# Fitting a minibinder to a strand edge of pmp20

An exposed β-strand edge offers backbone hydrogen bonds to almost any partner strand, so a binder must also suit the surrounding mix of nonpolar and charged side chains. Here the edge belongs to peroxisomal membrane associated protein 20 (pmp20) of Schizosaccharomyces pombe, and the partner is a 90-residue minibinder.

Target sequence: MVAVGSTLPKVTLWENKPEEVVEFPSQGKFIIVGVPGAFTPPCSSQVPGYIANEKQFAAKGISGIYVVAVNDVFVTKAWKKSFDGGEQSGVHFVADWNGEFTKAFDAGFDASGLLGPLRSKRYAAVVENGKVVKVFIENEVTDVDISSADKVLSSL

Starting binder: MRIIIEVEIPDGFVYFFTVDSPERLEELLKELMRWIKKLGVDKIEVRVEADDPEKARELAELIVRIFKELGFTNIRVEIRGNEIRVTAEL

Backbone model:
Amino acid sequence: MVAVGSTLPKVTLWENKPEEVVEFPSQGKFIIVGVPGAFTPPCSSQVPGYIANEKQFAAKGISGIYVVAVNDVFVTKAWKKSFDGGEQSGVHFVADWNGEFTKAFDAGFDASGLLGPLRSKRYAAVVENGKVVKVFIENEVTDVDISSADKVLSSL
Amino acid sequence: MRIIIEVEIPDGFVYFFTVDSPERLEELLKELMRWIKKLGVDKIEVRVEADDPEKARELAELIVRIFKELGFTNIRVEIRGNEIRVTAEL
């Protein structure tokens, strides 16, 4: 279970292209949204809310939104482009291609029945000054409920 | 069944969950309390929203039983319609 009070795993993550590494802020507030997989219907229904509410999140002091999937960077980049307004969005679509961030963040589950051996549970985490302060965890990985943009935003 | 849970501990740390059964609520609370004990916190507040008042009463009894089993003290319960608020000390 993703732990409040913990710091983020020091594990390399990628976005946009294979050589581009993600740098999480050391100060301020940002959001990590863990999803089971790019292009899947529940994940694709969740993400538009985060894109549409970027300014509202910024007004609450959120400096960035990082959607993390256990997929390679070619998949996550294509997924970002698939959304209306996705290319212009400041939302980061982050590749955890080897699942090491997800595993170290204690957010993994065995998806062997459909998606692959390790995938991310559906969660949102608010990180403040390098520390996890709020965590939203779904009952099932297919549910988009407490981790939706609306619910996370209303908690800020 | 849709059970919404908010668990707040000192210094503003918060968990938000949904679960679909009392059994899943029990599993969740036991796992979470193991972590909370490692943090060394001295109090906890759990807010739960159930489908209806009868289910809220049933869940309140379950939460109190779980907290007692896990060694919590000074357990206070407030039920208002579908909503439950439980506070306790460790």

Every structure and outcome here is computed, and nothing is measured.

Binder strand 2 pairs through V14 and F16 with the backbone of target V133, V135 and I137, while binder helix 1 meets the target's N-terminal loop. Each mutant is made from and compared with the reference, the best design so far.

## W35→Y

Binder W35, in helix 1, rests against target A3. The tyrosine mutant comes out ahead in the prediction and becomes the reference. Y35 keeps that contact and hydrogen-bonds to the backbone of target V4, which plausibly explains the gain.

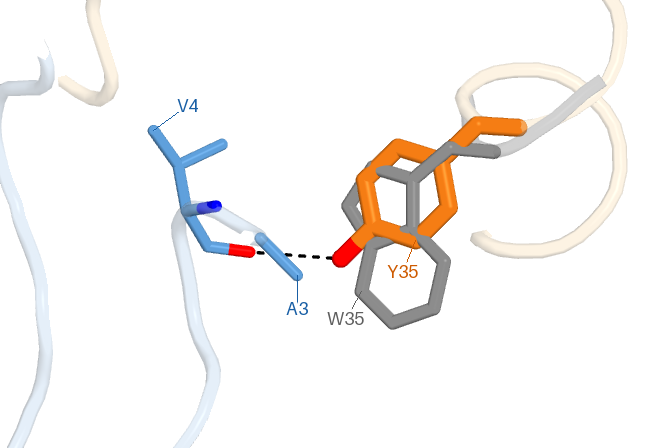
W35→Y beside target A3 and V4, with the old side chain gray, the new one orange and target residues blue. The close-ups each come from a single predicted structure, whose polar contacts are dashed; a bond that most other predictions lack is treated as absent in the text.

## F16→Q

Besides pairing with the target strand, binder F16 lays its ring against target K134, F136, I146 and S155. Glutamine scores far below the reference and is dropped. The binder can no longer be placed reliably, suggesting that a flexible amide cannot replace this aromatic anchor.

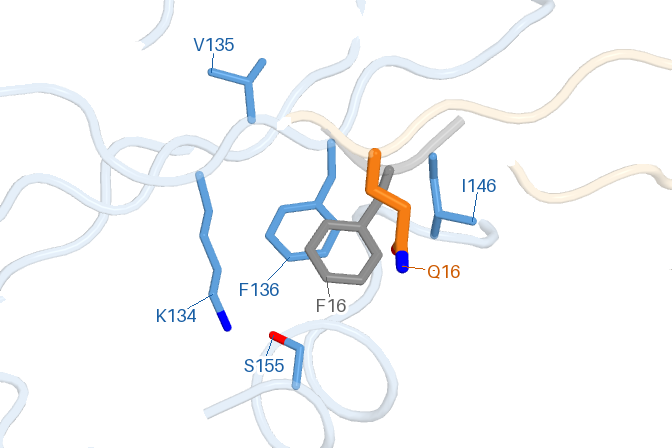
F16→Q with target K134, V135, F136, I146 and S155.

## R2→K, E31→M and E49→R

Binder loop residue R2 forms a salt bridge with target D145, near the like-charged target K151. In helix 1, E31 touches target M1, while E49 in strand 3 has no lasting target contact. The mutant comes out behind and is discarded. K2 keeps the bridge, M31 still meets target M1, and R49 stays unengaged, so the contacts leave the loss unexplained.

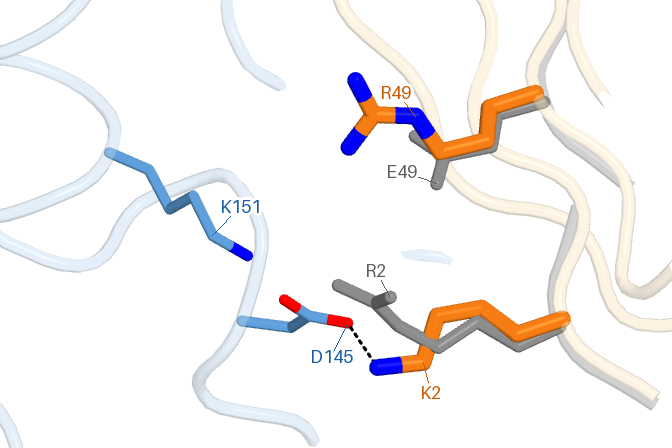
R2→K and E49→R, with target D145 and K151.

## R2→K, T18→V and E49→R

The same replacements at 2 and 49 now accompany one at binder T18, which touches target I146 from strand 2. This mutant scores slightly below the reference, which stands. V18 preserves the packing, but binder R24 loses a hydrogen bond to target N139, a possible source of the small cost.

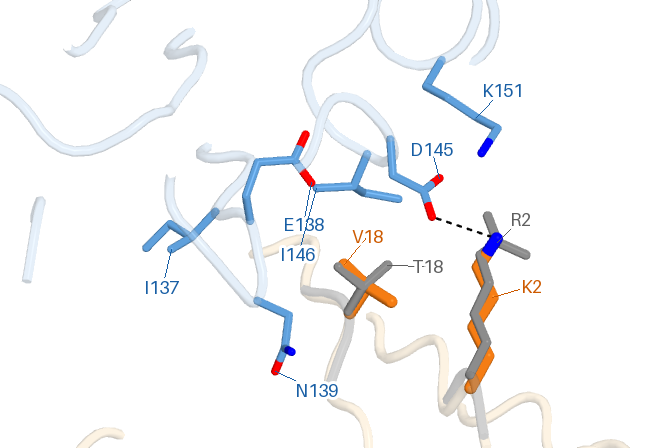
T18→V and R2→K, with target N139, D145, I146 and their neighbors.

## L39→R

Binder L39, in helix 1, has no consistent target partner. Arginine is predicted to be advantageous and is carried forward. It only grazes target V4 and G5; meanwhile binder I9 gains contact with target V4, and binder F13 leaves target V132. These shifts offer no clear explanation.

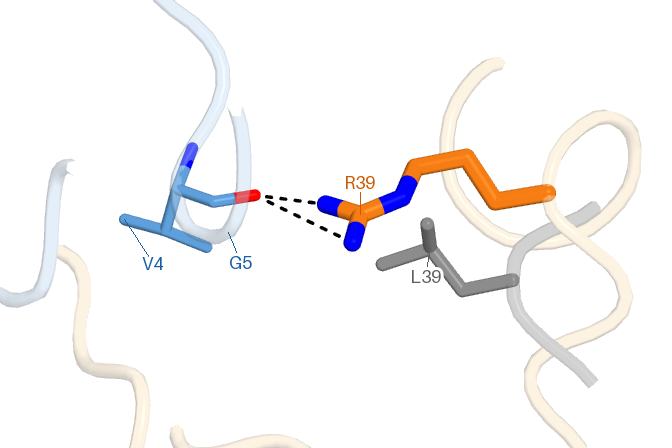
L39→R near target V4 and G5.

## R2→K, R39→L and E49→R

Binder R39, lightly touching target V4 and G5, reverts to leucine alongside the K2/R49 pair. The prediction is about level, so the reference keeps R39. L39 brushes target V4, and K2 bridges to target D145. Arginine at 39 thus appears dispensable in this background. The earlier M31 and V18 mutants each differ from this one by a single replacement, which implicates those residues in their losses.

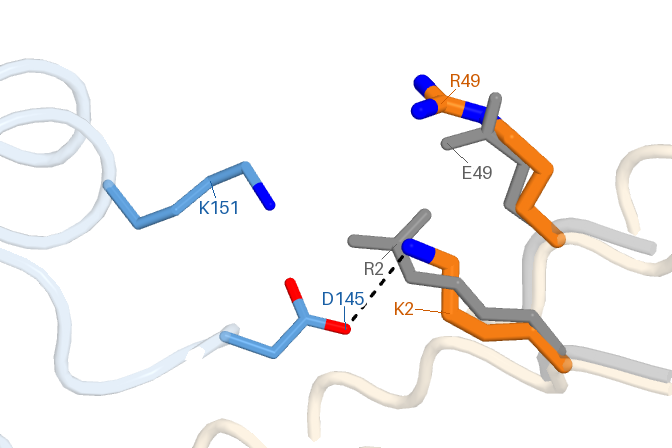
R2→K and E49→R, shown with target D145 and K151.

## R2→K, R39→W and E49→R

With the same pair, tryptophan takes the place of binder R39 beside the target's N-terminal loop. The combination is predicted to be severely damaging and is rejected. W39 presses on target A3 and V4, while binder Y35 loses target A3. Only position 39 differs from the preceding mutant, so the bulky indole probably crowds out a useful neighbor.

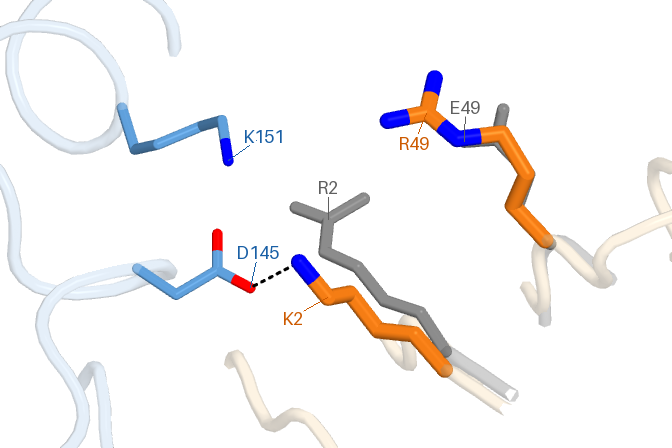
Target D145 and K151, with the replacements R2→K and E49→R.

## R2→K, V14→I and E49→R

Binder V14 bonds through its backbone to target V133 and V135. Isoleucine, together with K2 and R49, is predicted to be tolerated, leaving the reference unchanged. The pairing persists, as expected of main-chain bonds, although binder E31 loses target M1.

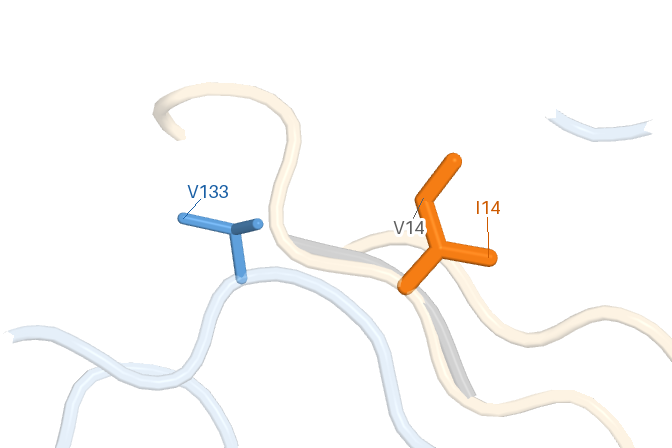
V14→I next to target V133.

## R2→K, F16→Y and E49→R

Here the pair accompanies a hydroxyl added to binder F16, the ring lying on target F136 and I146. The mutant scores about even and is not adopted. Y16 retains the packing and hydrogen-bonds to target K134, but contacts lost at binder I9, Y15 and T18 may offset this.

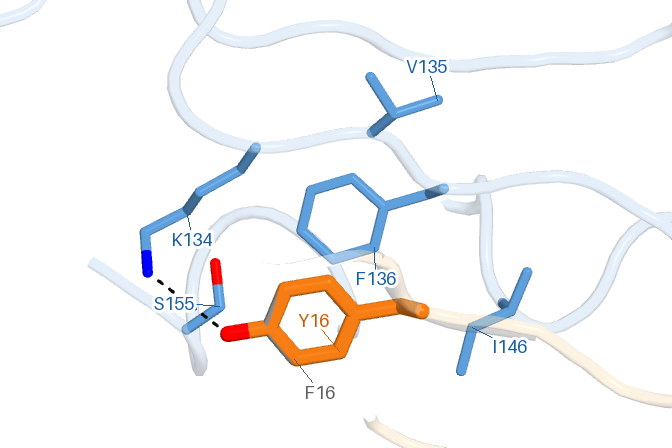
F16→Y among target K134, V135, F136, I146 and S155.

## R2→Y, V14→M and F16→Y

These replacements affect the binder's salt bridge to target D145 and its strand-pairing residues. The mutant falls behind in the prediction and is set aside. Strand pairing survives and extends to binder T18, but Y2 turns to target N139 and D143, and binder Y15 loses target M1. The missing salt bridge is a plausible cause, though M14 could contribute.

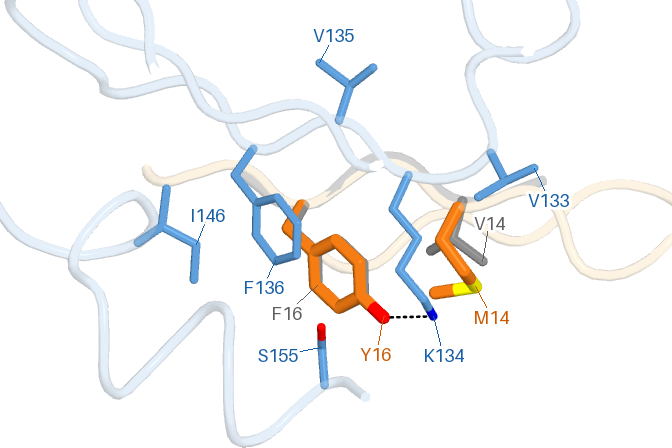
F16→Y and V14→M, with target V133 through F136, I146 and S155.

## R2→K, I4→Y, F13→Y, F16→Y and E49→R

Binder I4, in strand 1, scarcely reaches target I146, while F13, in strand 2, covers target V4, G5 and V133. Both become tyrosine, alongside K2, Y16 and R49. The mutant scores above the reference, and all five replacements are kept.

Y4 lies against target D145 and I146 and hydrogen-bonds to the aspartate. Y13 adds target V132, Y16 bonds to target K134, and binder T18 bonds to the backbone of target N139. Since the other three replacements were neutral together, Y4, Y13 or both probably supply the gain.

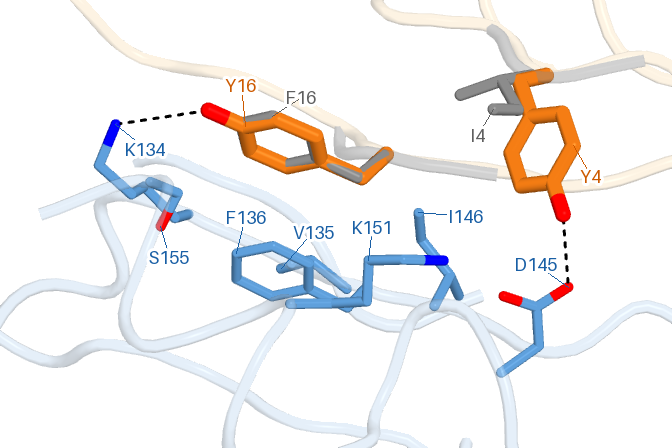
F16→Y and I4→Y, with target residues including K134, F136, D145 and I146.

## V14→W and E31→D

Binder V14 contributes backbone pairing, and E31 leans on target M1. The prediction hardly moves, and the reference stays. W14 adds packing against target K134, but binder Y16 loses its hydrogen bond to that lysine and its contacts with target I146 and S155. The shorter D31 only skims target M1. Gains and losses may cancel.

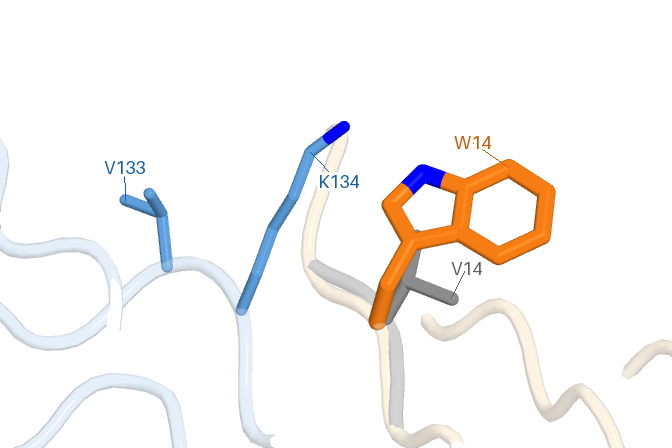
V14→W beside target V133 and K134.

## Y4→E and Y16→F

Binder Y4 and Y16 hydrogen-bond to target D145 and K134, respectively. This mutant comes out slightly behind and is not kept. E4 forms a salt bridge with target K151 but gives up target D145 and I146, while F16 packs without the hydroxyl bond. The new charge pair seems not quite to repay those losses.

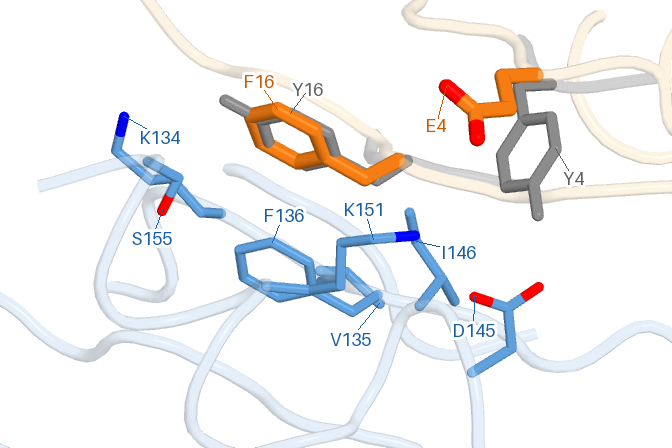
Y16→F and Y4→E, with target residues including K134, D145, I146 and K151.

## K2→Y, Y4→W and Y16→L

Binder K2 and Y4 both engage target D145, and Y16 spans target K134, F136, I146 and S155. The mutant scores far below the reference. Y2 substitutes a hydrogen bond for the salt bridge, W4 finds no stable contact, and L16 no longer reaches target I146 or S155. Each change could hurt, and their shares cannot be separated.

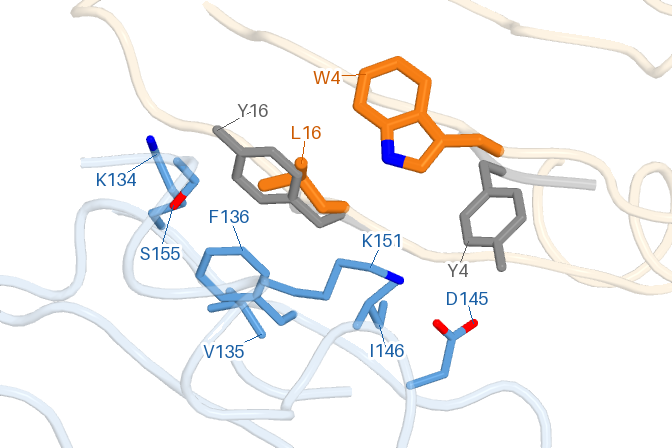
Y16→L and Y4→W, with target residues including F136, D145, I146 and S155.

## The resulting design

The best design carries R2→K, I4→Y, F13→Y, F16→Y, W35→Y, L39→R and E49→R. It scores far above the start, with a confidently predicted interface.

Final binder: MKIYIEVEIPDGYVYYFTVDSPERLEELLKELMRYIKKRGVDKIEVRVRADDPEKARELAELIVRIFKELGFTNIRVEIRGNEIRVTAEL

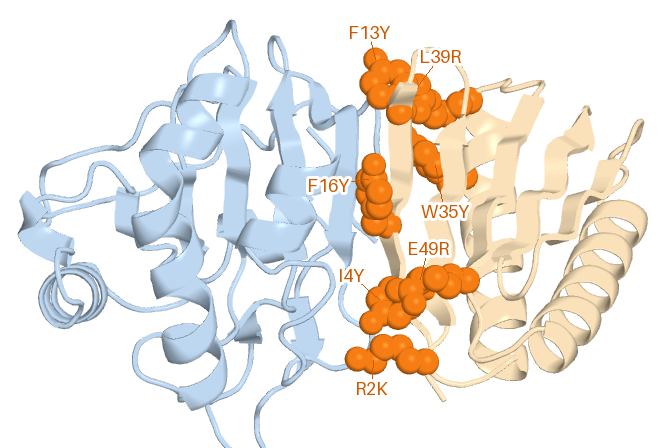
The whole complex, with the target pale blue, the binder pale orange and side chains that differ from the start as orange spheres.

## What this target wants

The predictions favor a binder strand paired through positions 14 and 16. Position 14 accepts valine, isoleucine or tryptophan, whereas 16 does best with phenylalanine or tyrosine covering target F136 and I146. Near target D145, they favor a positive residue at binder position 2 and, less certainly, tyrosine at 4. Binder aromatics at 13, 15 and 17 meet the target's N-terminal loop, supported by Y35 and R39.

Replacements to avoid are glutamine at 16, tryptophan at 39, methionine at 31 and, mildly, valine at 18. Leucine at 16, tryptophan at 4 and tyrosine at 2 are also suspect, although they appear only in combinations.